Researcher: What surface does this minibinder cover?

Modeller: An exposed strand and neighbouring helices of the toxin YoeB, where hydrophobic side chains lie among arginines and lysines. No binder here has been made or tested; structures and outcomes alike are predictions.

Researcher: The target sequence is MKRFLFSLKFVRKLRDIKHKNKDLGESIRKQLKLFKANPKHQSLRLHKLRGNLKDVWSISVNKSFRLLYTENAGSYYFFDLGFHSEIYER

The starting binder is DADEELKKIGALEVFVEWHDDDDDEEIFEFIFYFKDGNEIKRFRFNVVYNKGNKPADIKIKESEKENNKLSVDIEAIKKFIKELFIGEE

The two are predicted to dock like this:
């Protein structure tokens, strides 16, 4: 089982969401648990980002919200999250 | 900035590991790295964020036993973790 590592940026954003939008916070936790149990589950809608973000993967939490991670041999490293438009425009 | 706050407590780096166990506990494990002469020392702190709807507790786990030359401000580290989870003020 790969380890789940979070950047401080990710943790800060997640904390803000849990504070101001409990339903989204619960949805994020649910998707992380689903990813941990079955990383190929279709509802995750995993895909590799194109352009300047080669080797970055995206997990869908809902139709507009994403978690971004990279993968190495021992871990998933989650480094950002946000709404689809904010992530792709960066 | 996270880098500035990390420098204030004297840590070289911090990683956060996420766990969600079978008892429906969501746990954030903070792993701080400190320089002690030519050595790197680790200090681990577990935060149980969710256990039902109960507030998180910060618990300190012992690092490996070392000679006693390294002084680490445990209360500053706890404050850093609390500010991260509660936000600034």
């Amino acid at each position: 089982m790969k380890r789940f590592l979070f950047s401080l940026k990710f943790v800060r954003k997640l904390r803000d969401i849990k504070h101001k939008n409990k339903d989204l916070g619960e949805s994020i936790r649910k998707q992380l648990k689903l990813f941990k149990a079955n990383p190929k589950h279709q509802s995750l809608r995993l895909h590799k980002l194109r352009g300047n973000l080669k080797d970055v993967w995206s997990i869908s939490v809902n139709k507009s919200f994403r978690l971004l991670y990279t993968e190495n041999a021992g871990s998933y490293y989650f480094f950002d999250l946000g709404f689809h438009s904010e992530i792709y425009e960066r | 900035d996270a880098d500035e706050e990390l420098k204030k407590i004297g840590a070289l780096e911090v990683f956060v590991e996420w766990h969600d166990d079978d008892d429906d506990e969501e746990i954030f494990e903070f792993i701080f790295y400190f320089k002690d002469g030519n050595e790197i020392k680790r200090f681990r702190f577990n935060v149980v964020y969710n256990k039902g709807n109960k507030p998180a507790d910060i618990k300190i786990k012992e690092s490996e036993k070392e000679n006693n030359k390294l002084s680490v401000d445990i209360e500053a580290i706890k404050k850093f973790i609390k500010e991260l989870f509660i936000g600034e003020e």

The first trial makes D22T, at a loop position without steady contact, and F85M, in helix 2, where phenylalanine grazes target V11 and R15. Does this hurt binding?

Modeller: No, it is predicted to help, and becomes the current lead. Binder T22 gains a backbone hydrogen bond to target R29, while M85 stays peripheral. The loop may be better anchored, though neither edit is isolated.

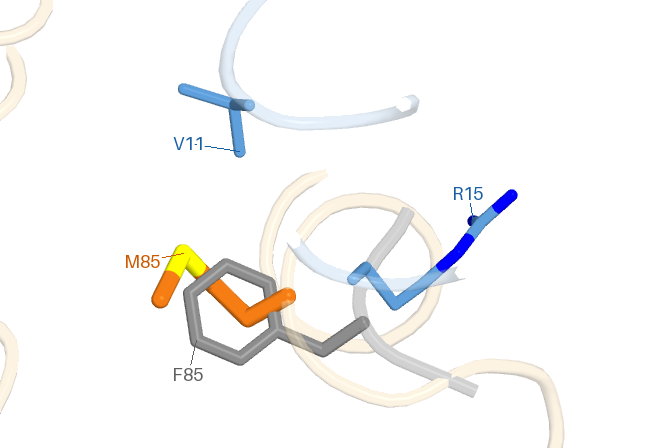
F85M near target V11 and R15, with the old side chain gray, the new orange and target residues blue. Each close-up shows one of several predicted models, with close polar atoms joined by dashes; some don't hold up in repeat predictions, and the text doesn't count them.

Researcher: In strand 1, E17Q, D20E and D21N alter salt-bridge partners of target R3, K33 and R29, respectively. L84K replaces a helix 2 leucine against target L8, V11 and R12. Is recognition compromised?

Modeller: Yes, predicted recognition suffers. Of those bridges, only the one to target K33 survives, and binder K84 touches just target L8. Lysine may suit this greasy, arginine-flanked patch poorly.

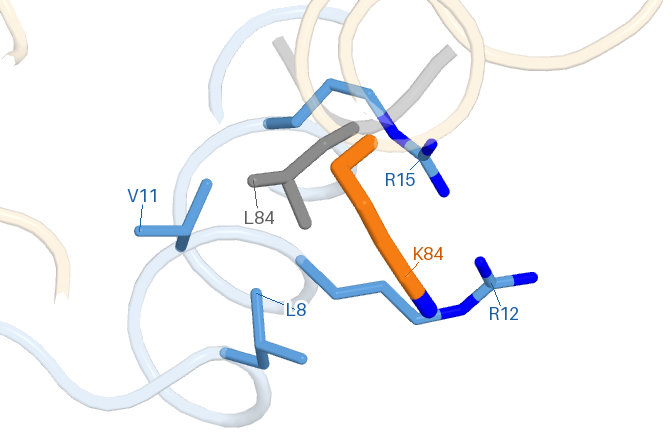
L84K beside target L8, V11, R12 and R15.

Researcher: E17Q and L84Q revisit those sites, with helix 2 edits F80Y, against target L8, and I86T, grazing target R15. This variant and the current lead bind about equally: true or false?

Modeller: True, as modelled. The target R3 bridge goes, but binder Y80 and Q84 both touch target L8, which may suffice.

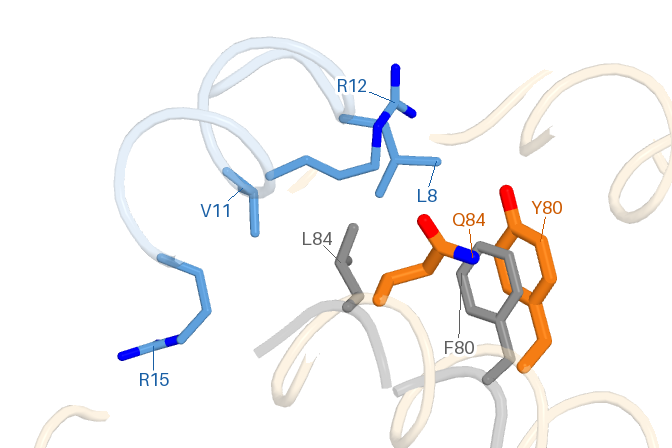
L84Q and F80Y near target L8, V11, R12 and R15.

Researcher: H19K changes a strand 1 residue with a backbone hydrogen bond to target K36; E26A removes strand 2's salt bridge to target K18. Would they disrupt binding?

Modeller: No, predicted binding looks undisturbed. Both links disappear, suggesting neither is essential.

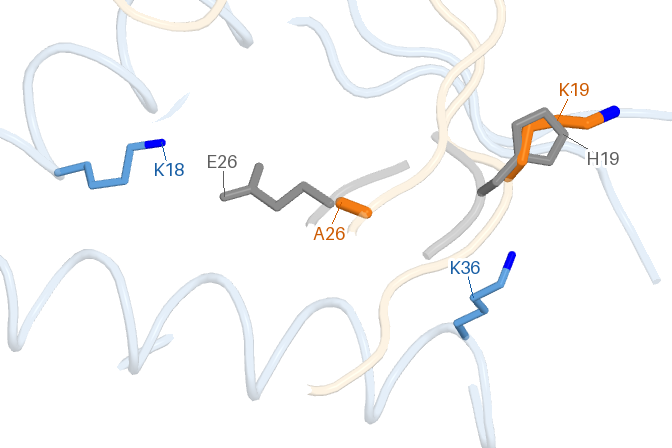
H19K and E26A with target K18 and K36.

Researcher: E17T replaces the partner of target R3 and L5. E5M (helix 1), I31G (strand 2) and G87D (loop) alter residues brushing target R12, R3 and R15, respectively. Do they hurt?

Modeller: Yes, computed binding weakens. Binder T17 keeps only target L5, though D87 gains a backbone hydrogen bond to target R15. Losing target R3 entirely, or loosening a strand with glycine, could be responsible.

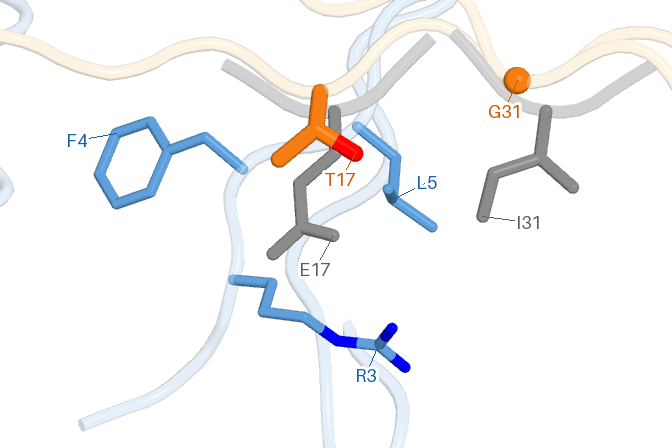
E17T and I31G near target R3, F4 and L5.

Researcher: D3E lengthens a loop residue touching target L8 and bridging to R12. V16L enlarges a strand 1 residue paired backbone to backbone with target F6. Is recognition compromised?

Modeller: Yes, in the prediction. Binder E3 loses both contacts; L16 keeps the pairing and reaches target V11. Extra bulk may crowd the paired strands, but the edits aren't separated.

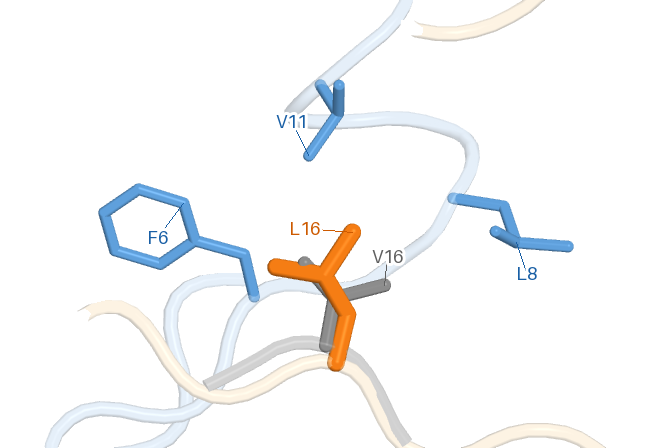
V16L beside target F6, L8 and V11.

Researcher: V16S shrinks that same residue, and E83Q changes a helix 2 residue with a backbone hydrogen bond to target R15. Binding roughly matches the current lead: true or false?

Modeller: True, by prediction. Binder Q83 disengages, and S16 loses its packing but stays paired with target F6. The backbone probably matters most there.

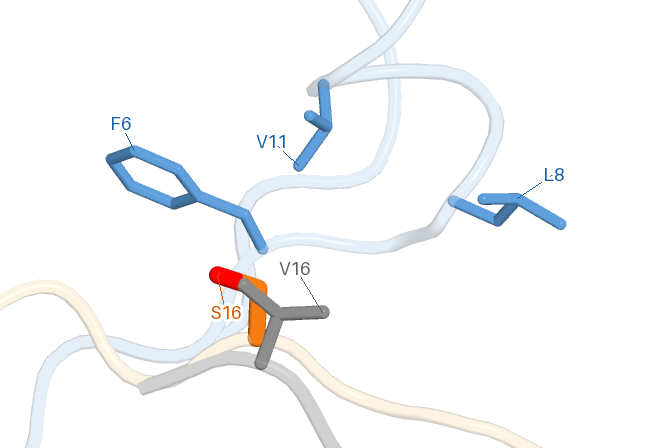
V16S beside target F6, L8 and V11.

Researcher: W18Y replaces a strand 1 tryptophan contacting target F4, F6, L32, K33 and K36. In loops, D3L and D23K replace partners of target R12 and R29, and N38D changes a noncontacting residue. Would they disrupt binding?

Modeller: Yes, predicted binding drops. Binder Y18 keeps its backbone pairing but stops packing against target F4 and K33, and both loop salt bridges go. The smaller ring may fill this surface less well.

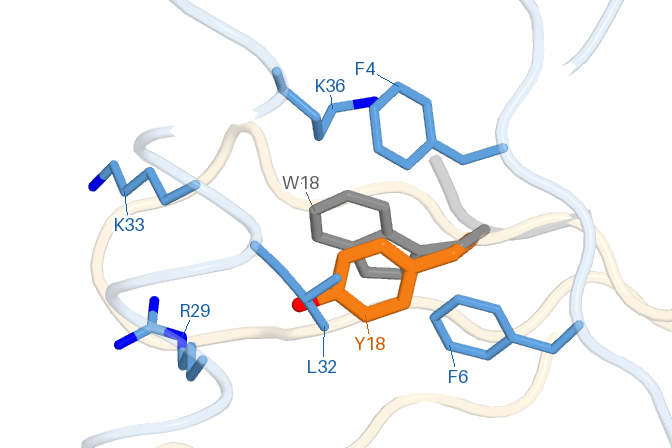
W18Y among target F4, F6, L32, K33 and K36.

Researcher: D3E returns with L84F; both old residues touch target L8 and R12. Do they hurt?

Modeller: No, modelled binding is essentially unchanged. Binder E3 disengages, while F84 preserves leucine's contacts. That makes V16L the likelier culprit earlier, unless phenylalanine compensates here.

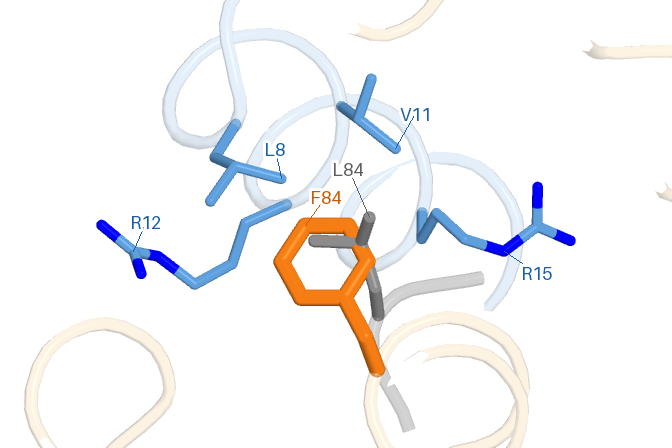
L84F beside target L8, V11, R12 and R15.

Researcher: L84F now joins F28V in strand 2, F80K and E83K, whose old residues contact target F6, L8 and R15, respectively. Is recognition compromised?

Modeller: Yes, it is predicted to worsen. Binder F84 stays packed, but the other three lose their contacts. Removing aromatic cover and adding lysines near a positive surface are both plausible costs.

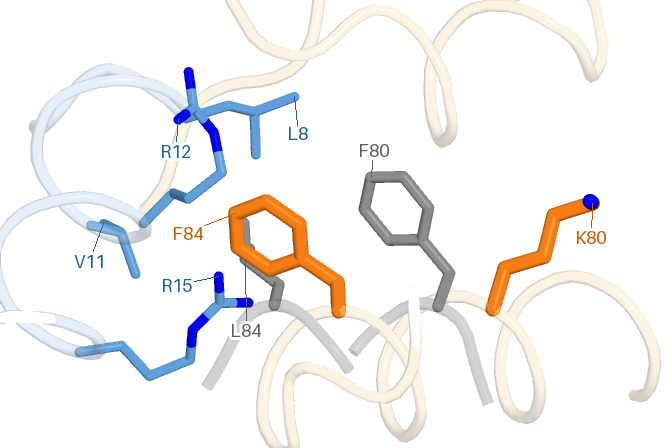
L84F and F80K near target L8, V11, R12 and R15.

Researcher: D3L removes the acid facing target R12, and I86L alters a residue skimming target R15. Binding stays about level: true or false?

Modeller: True, as computed. Neither leucine makes steady contact, so that salt bridge appears dispensable.

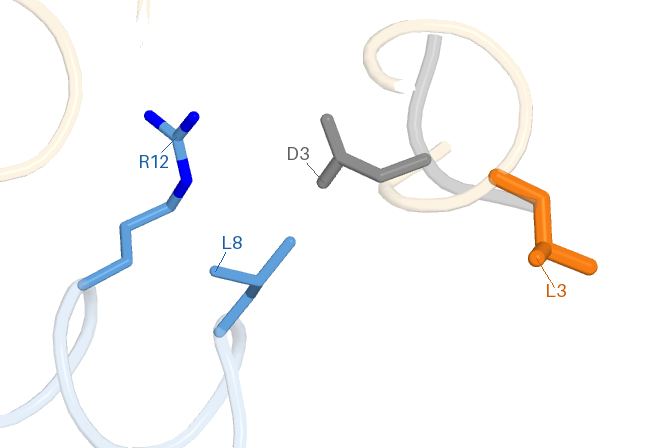
D3L near target L8 and R12.

Researcher: D3E, E17Q, F80Q and E83N change partners of target R12, R3, L8 and R15, respectively. Would they disrupt binding?

Modeller: Yes, weaker binding is expected. Both salt bridges go, and binder positions 3, 14 and 80 leave target L8. Since D3E and E17Q each appear in tolerated variants, losing the ring at 80 is a reasonable suspect.

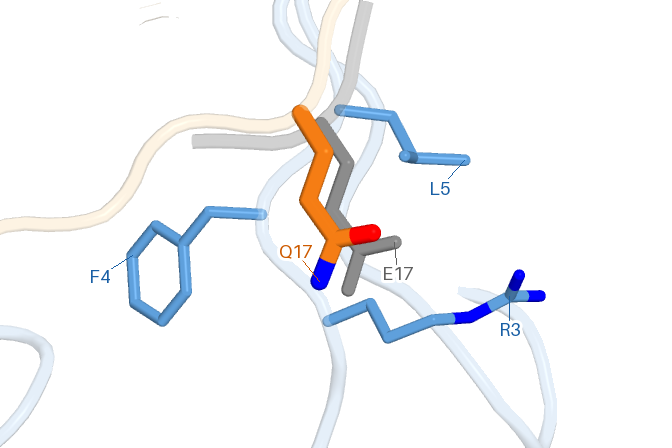
E17Q beside target R3, F4 and L5.

Researcher: V14E, in strand 1, and L84M alter residues against target L8. E26M removes the bridge to target K18, and K51L replaces a loop lysine near target R29. Do they hurt?

Modeller: Yes, predicted binding falls sharply. Binder M26 and L51 gain packing, but M84 loses target V11, and binder D21 loses hydrogen bonds to target R29 and K33. Binder E14 puts charge against hydrophobic target L8, which is probably costly, though not isolated.

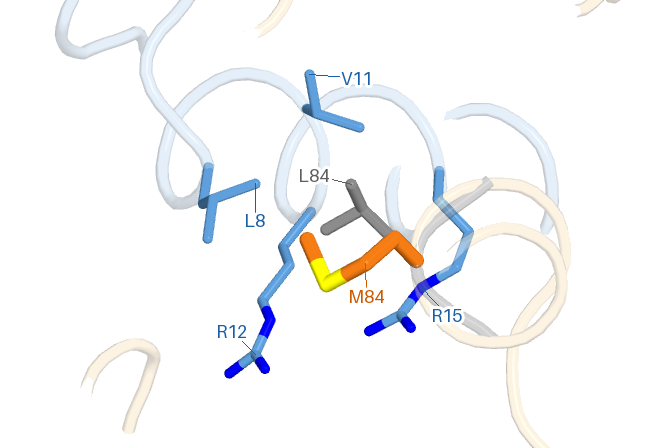
L84M beside target L8, V11, R12 and R15.

Researcher: H19L changes the partner of target K36, D21G that of target R29 and K33, and F28Y the ring against target F6. D24N alters a noncontacting loop residue. Is recognition compromised?

Modeller: No, predicted recognition improves, and this becomes the current lead. Binder L19 and G21 keep backbone hydrogen bonds to target K36 and R29, and Y28 stays against target F6. Binder Y49 now meets target K18, and K51 bridges to target E26. Glycine might let the region settle differently, but no single edit earns the credit.

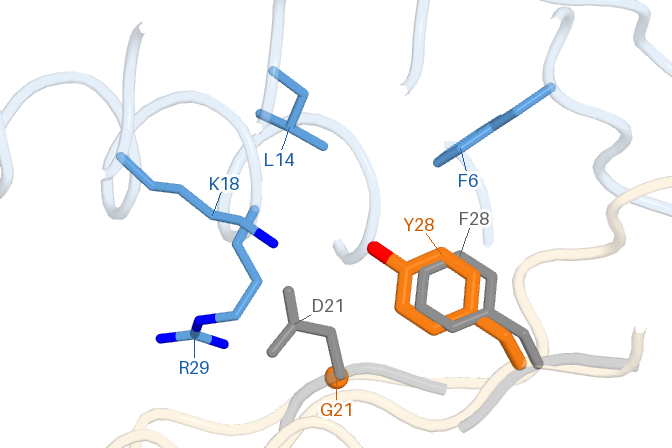
D21G and F28Y with target F6, L14, K18 and R29.

Researcher: W18Y and L84Y alter the packing around target F4 and L8. M85N changes a residue grazing target V11 and R15, and I86Q one with a backbone hydrogen bond to target H19. Binding is comparable to the current lead: true or false?

Modeller: False; it is predicted to be far worse. Binder Y18 stays paired but packs only against target F6, Y84 loses target V11, and Q86 disengages. New hydrogen bonds from binder Y84 and N85 apparently cannot replace the lost hydrophobic contact.

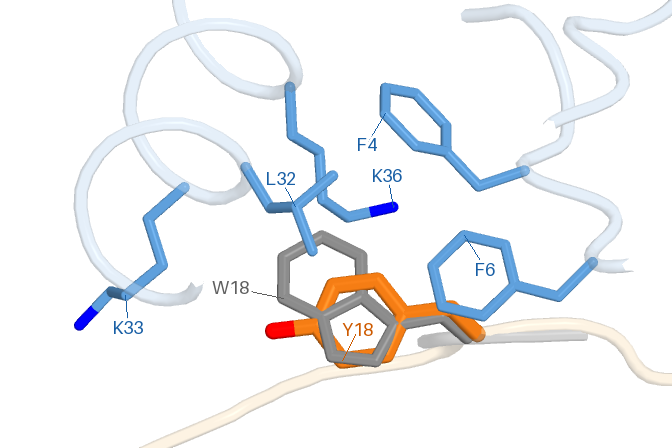
W18Y among target F4, F6, L32, K33 and K36.

Researcher: E17V and K51Q remove bridges to target R3 and E26. E5H changes a residue brushing target R12, and D23Y one brushing target E26 and R29. Would they disrupt binding?

Modeller: Yes, modelled binding declines. Binder V17 retains only target L5, while Q51 shifts to target K18. As with threonine, a short branched side chain at 17 may cost by failing to reach target R3.

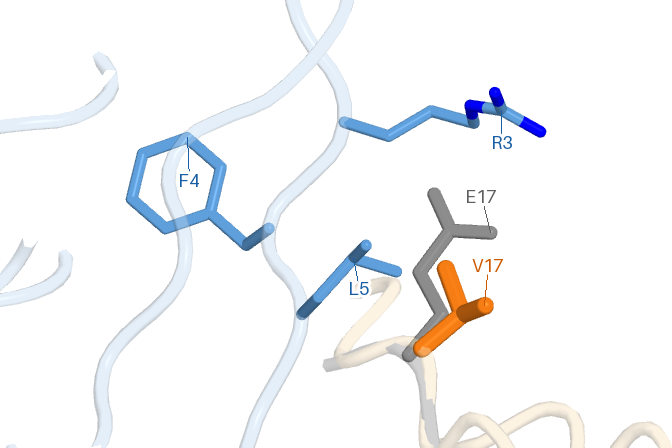
E17V beside target R3, F4 and L5.

Researcher: Which design is best overall?

Modeller: The one carrying H19L, D21G, D22T, D24N, F28Y and F85M. It has a confidently modelled interface and is predicted to bind far better than the start: DADEELKKIGALEVFVEWLDGTDNEEIYEFIFYFKDGNEIKRFRFNVVYNKGNKPADIKIKESEKENNKLSVDIEAIKKFIKELMIGEE

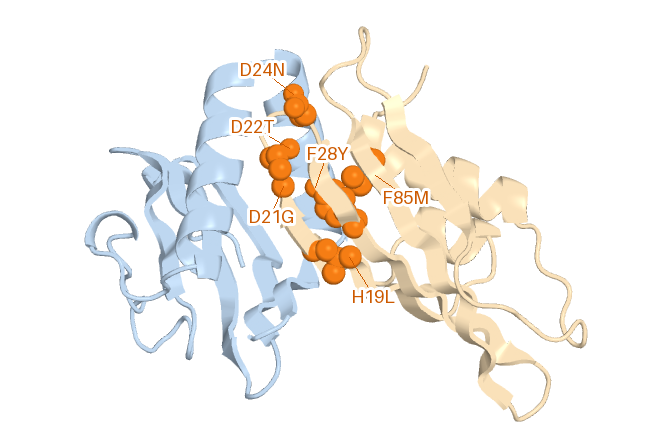
The final complex, with the target pale blue, the binder pale orange and side chains changed from the start as orange spheres.

Researcher: What does this target want from a binder?

Modeller: The predictions favor a strand whose positions 16 and 18 pair with the backbone of target F6 and F4. They favor tryptophan at 18, a small residue at 16, and a side chain at 17 long enough to reach target R3. Aromatic rings at binder 28 and 80 cover target F6 and L8, supported by valine at 14 and leucine or phenylalanine at 84, where glutamine is also tolerated. Binder 21 and 22 hold target R29 through backbone hydrogen bonds, while several salt bridges seem expendable.

Because the edits come in groups, the warnings are inferences: avoid charge at binder 14, 80 and 84, tyrosine at 18, extra bulk at 16, and short branched residues at 17.